# A minibinder against an archaeal winged helix-turn-helix protein

A loop proline, set among arginines and lysines, marks this site on an archaeal winged helix-turn-helix domain-containing protein. Facing it is an 87-residue minibinder.

Target sequence: MTEELVGYISGNRKREQIIQALSNGALEMSKIAKMARMPKRLAIKLLEDLERKELVKADGETYSLTETGIEIENRIRGM

Starting binder sequence: MTEQEYALRLMRELFEDKEVQHTETFEAEGYNAYAFRMVDLDDGDSYYEVGIVVDGEIYFVAADKVTPAKRAELFNAALAAAEEAQQ

Every structure and binding effect described here is a computed estimate, plausible but never measured.

The proline is the target's Pro39, and in the starting design the binder's Leu14, Phe15 and Phe60 gather around it. Nearby, the binder's Tyr47 and Ala62 lie against target Arg37, which forms salt bridges with binder Asp45 and Asp64. Binder Asp40 and Asp43 pair with target Lys34, and binder Glu84 touches target Asn12. Each variant carries one mutation in the working design, meaning the best binder so far.

## The second helix and second strand

Alanine 81 to glutamate has a positive predicted binding outlook. On the binder's second helix, Ala81 has no lasting contact with the target, whereas Glu81 reaches target Lys14. Elsewhere, binder Val61 settles against target Arg13, binder Glu73 forms a salt bridge with that arginine, and binder Glu84 trades target Asn12 for a salt bridge with target Arg15. A longer, acidic side chain plausibly suits this basic stretch. Glu81 enters the working design.

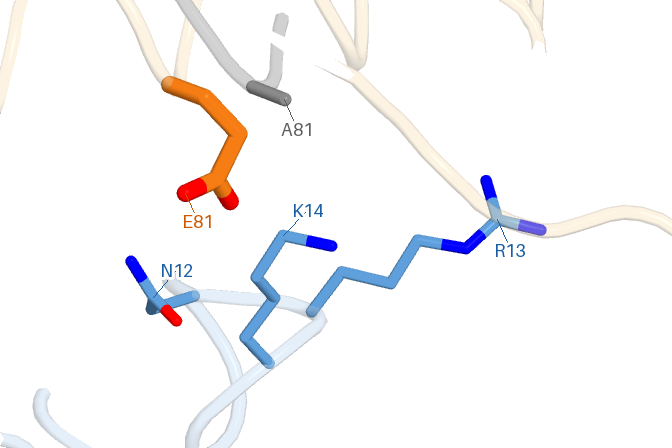
Alanine 81 to glutamate, with the old side chain in gray, the new one in orange, and target Asn12, Arg13 and Lys14 in blue. Dashes in these pictures mark polar contacts in a single prediction; the text follows the consensus of the predictions, so the two can differ.

The binder is changed by mutating valine 39 to isoleucine, and what follows for predicted binding is no net effect. Neither residue holds a contact with the target from this spot on the second strand, so the extra carbon probably has nothing to engage. Val39 stays.

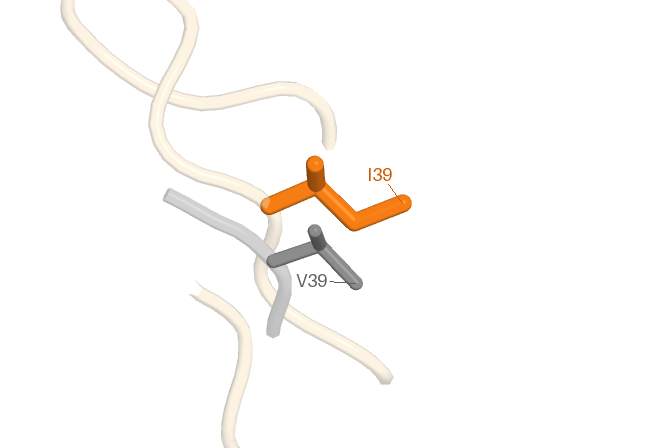
Valine 39 to isoleucine, with no target residue near enough to draw.

## Around the target's proline loop

The leucine 14 to methionine variant is assessed, and the computed verdict is inconsequential. Both side chains rest on target Pro39 from the binder's first helix. They are nonpolar and similar in size, which may be all this contact asks. The working design keeps Leu14.

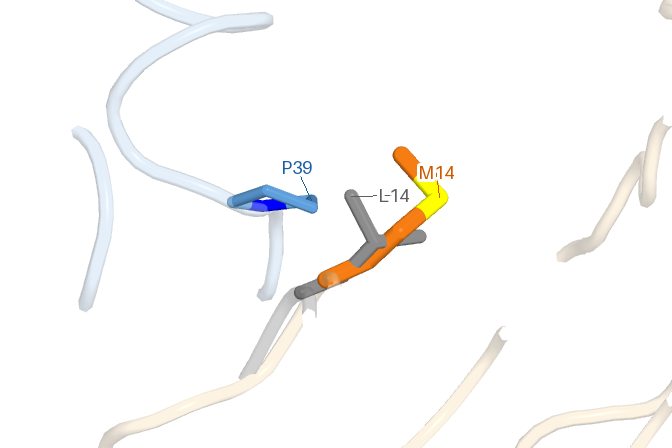
Leucine 14 to methionine, beside target Pro39.

Note that aspartate 45 to asparagine is expected to weaken the complex. Asp45, on the binder's third strand, forms a salt bridge with target Arg37, while Asn45 keeps no regular contact. The two residues have nearly the same shape, so the missing charge is the likely cause. Asp45 is retained.

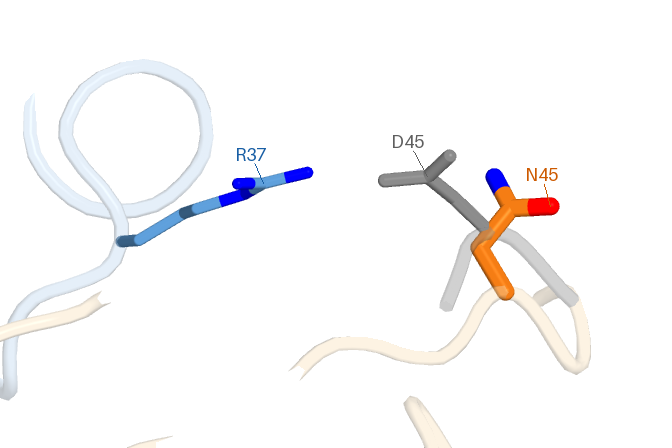
Aspartate 45 to asparagine, beside target Arg37.

For phenylalanine 60 to aspartate, the modelled binding outlook is negative. From the binder's fourth strand, Phe60 makes a backbone hydrogen bond to target Lys14 and nestles against target Lys14, Pro39 and Leu42. Asp60 only grazes that lysine. An acid might seem apt near a lysine, but it presumably cannot cover the nonpolar surface as the ring does. The mutation is dropped.

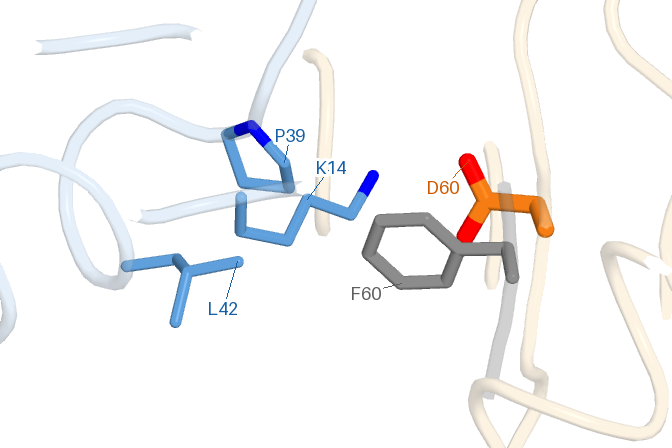
Phenylalanine 60 to aspartate, with target Lys14, Pro39 and Leu42.

Changing phenylalanine 15 to lysine brings a large predicted impairment of binding. Phe15 sits in a binder loop and lies against target Met38 and Pro39. With Lys15, the binder cannot be placed reliably, so there are no new contacts to interpret. A positive charge probably fits poorly on a nonpolar patch with basic surroundings. Phe15 stays.

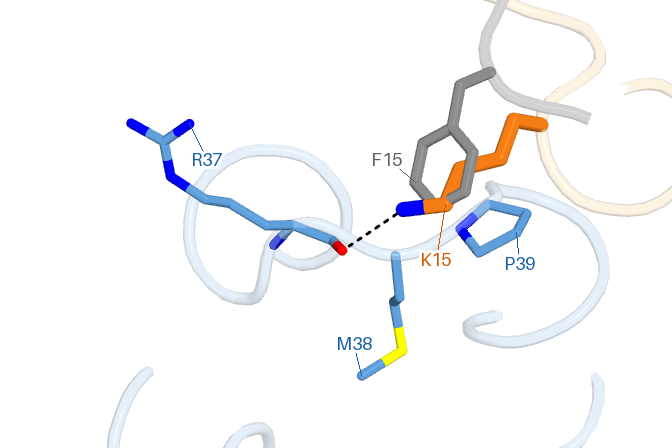
Phenylalanine 15 to lysine, with target Arg37, Met38 and Pro39.

## The target's arginines and the nonpolar patch

The computed verdict on leucine 74 to glutamate is strongly detrimental. Leu74, on the binder's second helix, only brushes target Arg13, and the Glu74 variant yields no trustworthy arrangement of the complex. So faint a contact does not explain so large a loss, though the leucine may support the binder's own fold. Leu74 is kept.

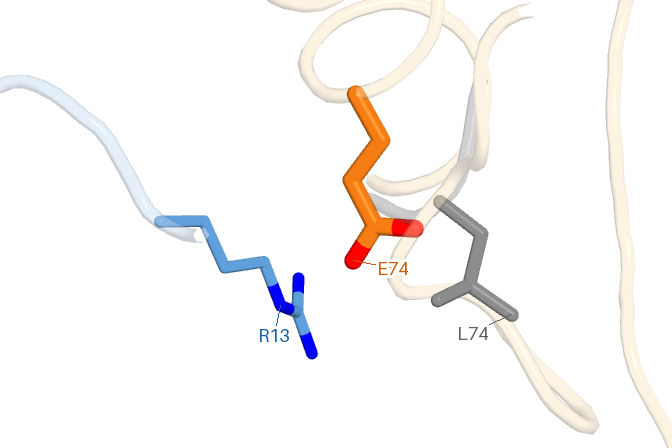
Leucine 74 to glutamate near target Arg13, with the variant overlaid on the earlier design's pose.

Aspartate 45 to glutamate is expected to leave the complex about as strong as before. Glu45 preserves the salt bridge with target Arg37, although binder Glu73 loses its bridge to target Arg13. Read alongside the asparagine variant, this suggests that charge matters more than length at position 45. With no gain, the working design keeps Asp45.

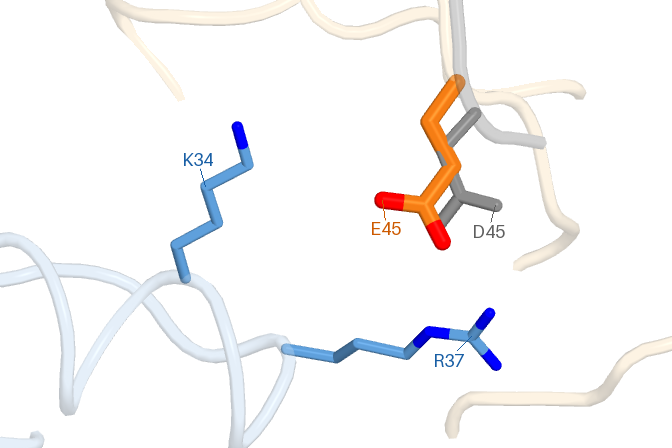
Aspartate 45 to glutamate, with target Lys34 and Arg37.

Phenylalanine 60 to leucine has a sharply negative predicted outlook for binding. Where Phe60 spans target Lys14, Pro39 and Leu42, Leu60 leaves the binder's position uncertain. Leucine is nonpolar too, so that property alone appears insufficient. Both leucine and aspartate lack the reach and flat face of the ring, which may be what this surface needs. Phe60 remains.

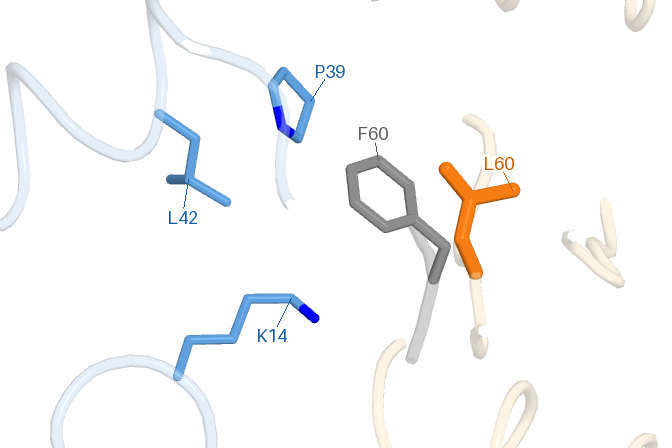
Phenylalanine 60 to leucine, with target Lys14, Pro39 and Leu42.

The binder is changed by mutating valine 61 to leucine, and severe impairment of modelled binding follows. Val61, on the fourth strand, touches target Arg13, but no dependable docking emerges for Leu61. Valine branches close to the backbone and favors strands, while the longer leucine may crowd its neighbors or unsettle the strand that also carries binder Phe60. The variant is set aside.

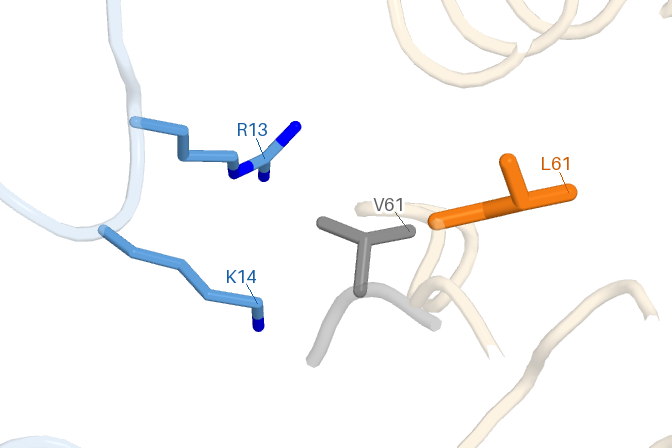
Valine 61 to leucine near target Arg13 and Lys14, with the variant superimposed on the earlier design's pose.

For phenylalanine 15 to tryptophan, the predicted verdict is detrimental. Trp15 still covers target Met38 and Pro39, while the bridge from binder Glu73 to target Arg13 disappears. That bridge also vanishes at no evident cost in the Glu45 variant, so the contacts leave this result unclear. The bulkier ring may simply fit less well. Phe15 is retained.

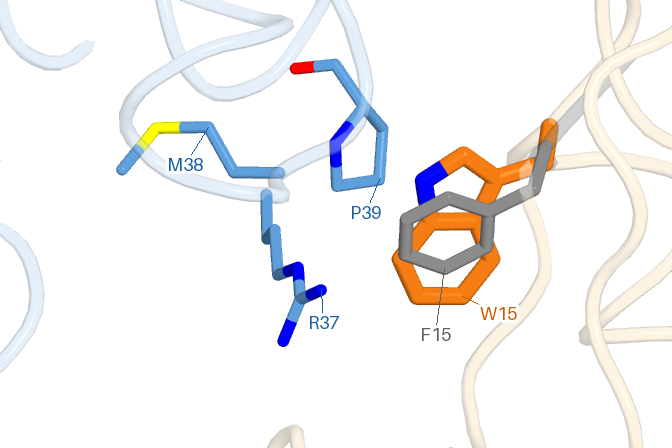
Phenylalanine 15 to tryptophan, with target Arg37, Met38 and Pro39.

## Along the binder's second helix

Note that alanine 77 to isoleucine is expected to strengthen the complex greatly. Ala77 scarcely reaches target Arg13, whereas Ile77 packs against it, and binder Val61 gives up its own contact with that residue. Arginine has a hydrocarbon stem beneath its charged tip, and a larger nonpolar side chain plausibly covers it better. Ile77 joins Glu81 in the working design.

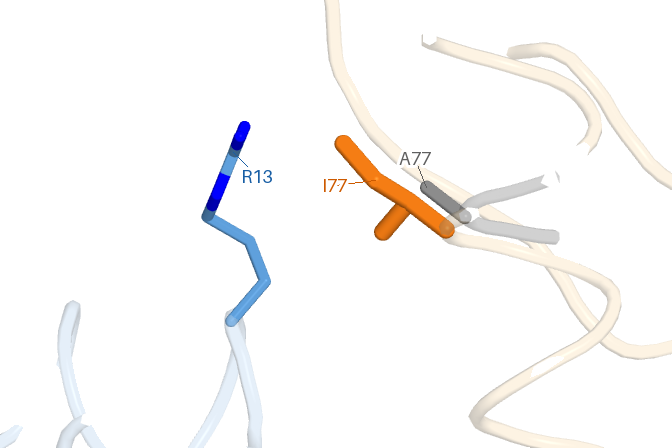
Alanine 77 to isoleucine, beside target Arg13.

The computed binding outlook for glutamate 81 to tyrosine is strongly negative. In the current working design, Glu81 hydrogen-bonds to target Asn12 and lies along target Lys14. Tyr81 keeps the lysine contact but loses the hydrogen bond, and binder Ile77 no longer packs against target Arg13. Reaching the lysine is apparently not enough, and the bulky, uncharged ring may disturb how the helix sits. Glu81 stays.

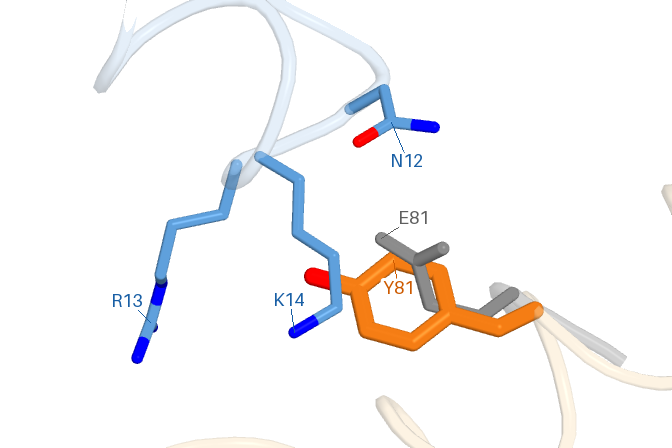
Glutamate 81 to tyrosine, with target Asn12, Arg13 and Lys14.

## Across the binder's sheet

Changing tyrosine 47 to phenylalanine brings a predicted enhancement of binding. Either ring rests against target Arg37 from the third strand, so the hydroxyl seems dispensable. Elsewhere, binder Glu81 gains a salt bridge with target Lys14. The binder may seat a little differently, though the local contacts do not show why. Phe47 is carried forward with Ile77 and Glu81.

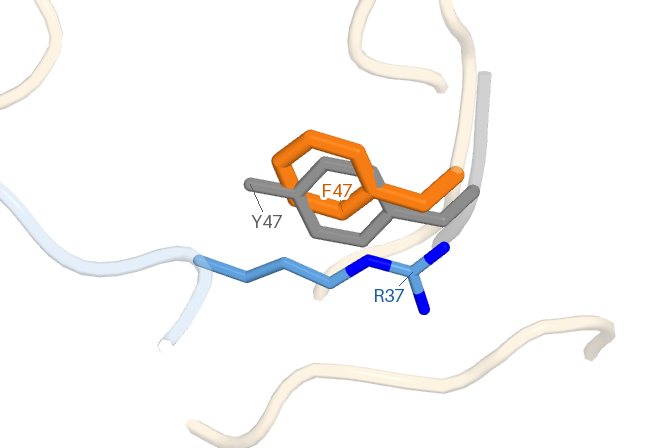
Tyrosine 47 to phenylalanine, beside target Arg37.

Phenylalanine 60 to aspartate is assessed on this updated working design, and the computed verdict is highly detrimental. Asp60 holds the backbone hydrogen bond to target Lys14 but loses the packing against target Lys14, Pro39 and Leu42. The salt bridges from binder Asp40 to target Lys34 and from binder Glu81 to target Lys14 also go. Binder Asp45 regains a bridge to target Arg37 that has lapsed in the working design. Neither this nor the backbone bond appears to make up for the ring, and Phe60 is kept.

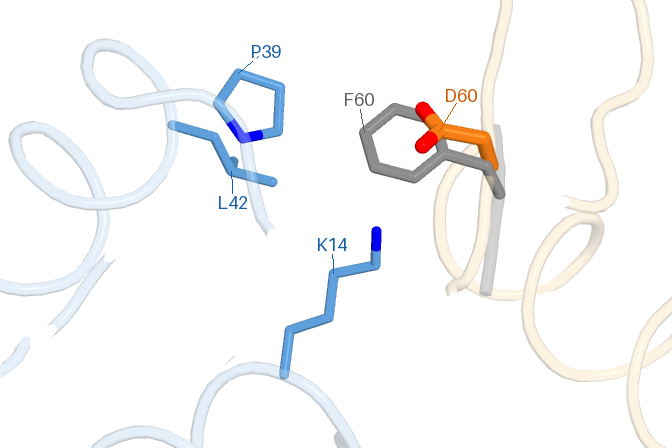
Phenylalanine 60 to aspartate, shown with target Lys14, Pro39 and Leu42.

Aspartate 40 to serine is expected to weaken the complex substantially. Asp40, on the second strand, forms a salt bridge with target Lys34, while the short, neutral Ser40 finds no stable partner on the target. Binder Asp42 picks up the lysine, and binder Glu81 loses its bridge to target Lys14. A neighboring acid seems a poor substitute for one at position 40. The mutation is not adopted.

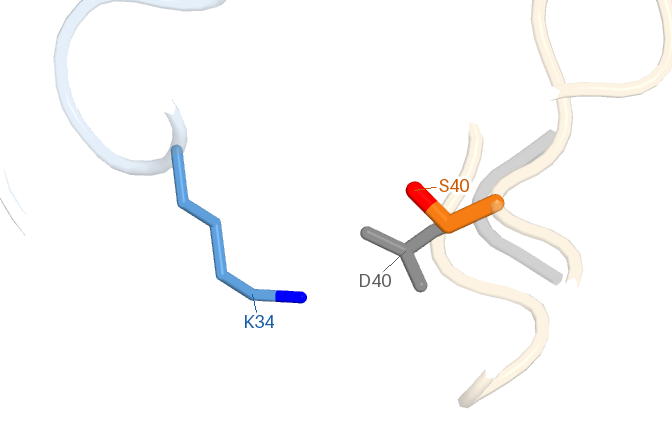
Aspartate 40 to serine, beside target Lys34.

Aspartate 40 to histidine has a very negative predicted binding outlook. His40 leans on target Lys34 but forms no salt bridge. Again binder Asp42 pairs with that lysine, and the bridge from binder Glu81 to target Lys14 is lost. Serine and histidine differ widely in size yet fare alike, which points to the absent negative charge. Asp40 remains.

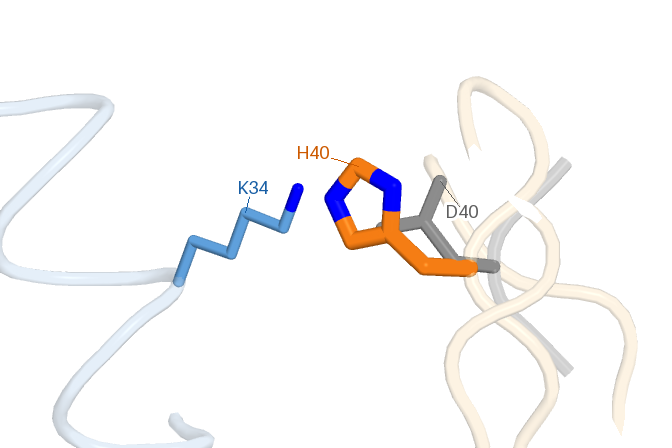
Aspartate 40 to histidine, beside target Lys34.

The binder is changed by mutating phenylalanine 47 to arginine, and what follows is a major impairment of predicted binding. Phe47 lies against target Arg37, whereas the Arg47 variant has no convincing placement on the target. Tyrosine and phenylalanine both offer that target arginine an uncharged aromatic face, and another arginine would probably repel it. Phe47 stays.

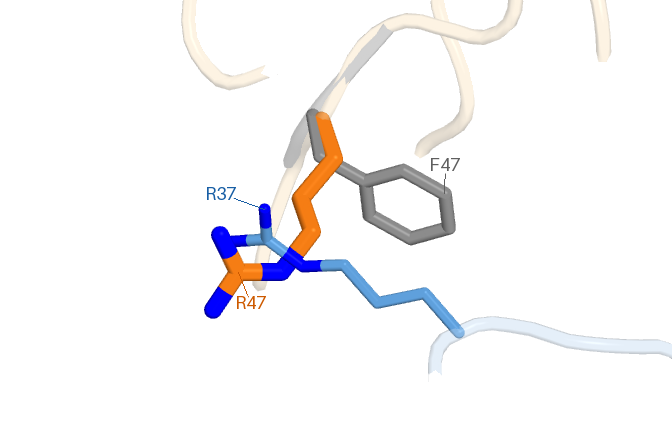
Phenylalanine 47 to arginine near target Arg37, with the variant overlaid on the earlier design's pose.

## The whole interface

The best design overall combines alanine 81 to glutamate, alanine 77 to isoleucine and tyrosine 47 to phenylalanine. It is predicted to bind far better than the starting design, and its interface is modelled with confidence.

Final binder sequence: MTEQEYALRLMRELFEDKEVQHTETFEAEGYNAYAFRMVDLDDGDSFYEVGIVVDGEIYFVAADKVTPAKRAELFNIALAEAEEAQQ

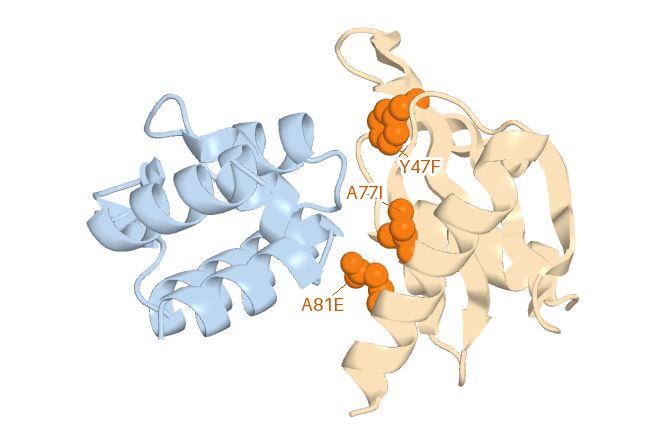
The whole final complex, with the target in pale blue, the binder in pale orange, and the side chains that differ from the start as orange spheres.

The predictions favor a closely fitted nonpolar center. Phenylalanines at binder positions 15 and 60 cover target Pro39 and its neighbors Met38 and Leu42, while position 14 accepts leucine or methionine. They also favor uncharged packing against the target's arginines, with isoleucine at binder position 77 for Arg13 and an aromatic ring at 47, preferably phenylalanine, for Arg37.

Around that center, the predictions favor well-placed acids: binder Asp40 for target Lys34, Glu81 for target Lys14, and either acid at position 45 near target Arg37, although that last bridge is absent from the final model. Binder Asp43, Asp64 and Glu84 add salt bridges whose individual worth is untested.

The changes to avoid, as modelled, are neutralizing the acids at binder positions 40, 45 and 81, putting positive charge at 15 or 47, enlarging the ring at 15, and removing the ring at 60. Binder Val61 and Leu74 are also best left alone, since the replacement tried at each is predicted to be very costly even though neither is a main contact in the final interface.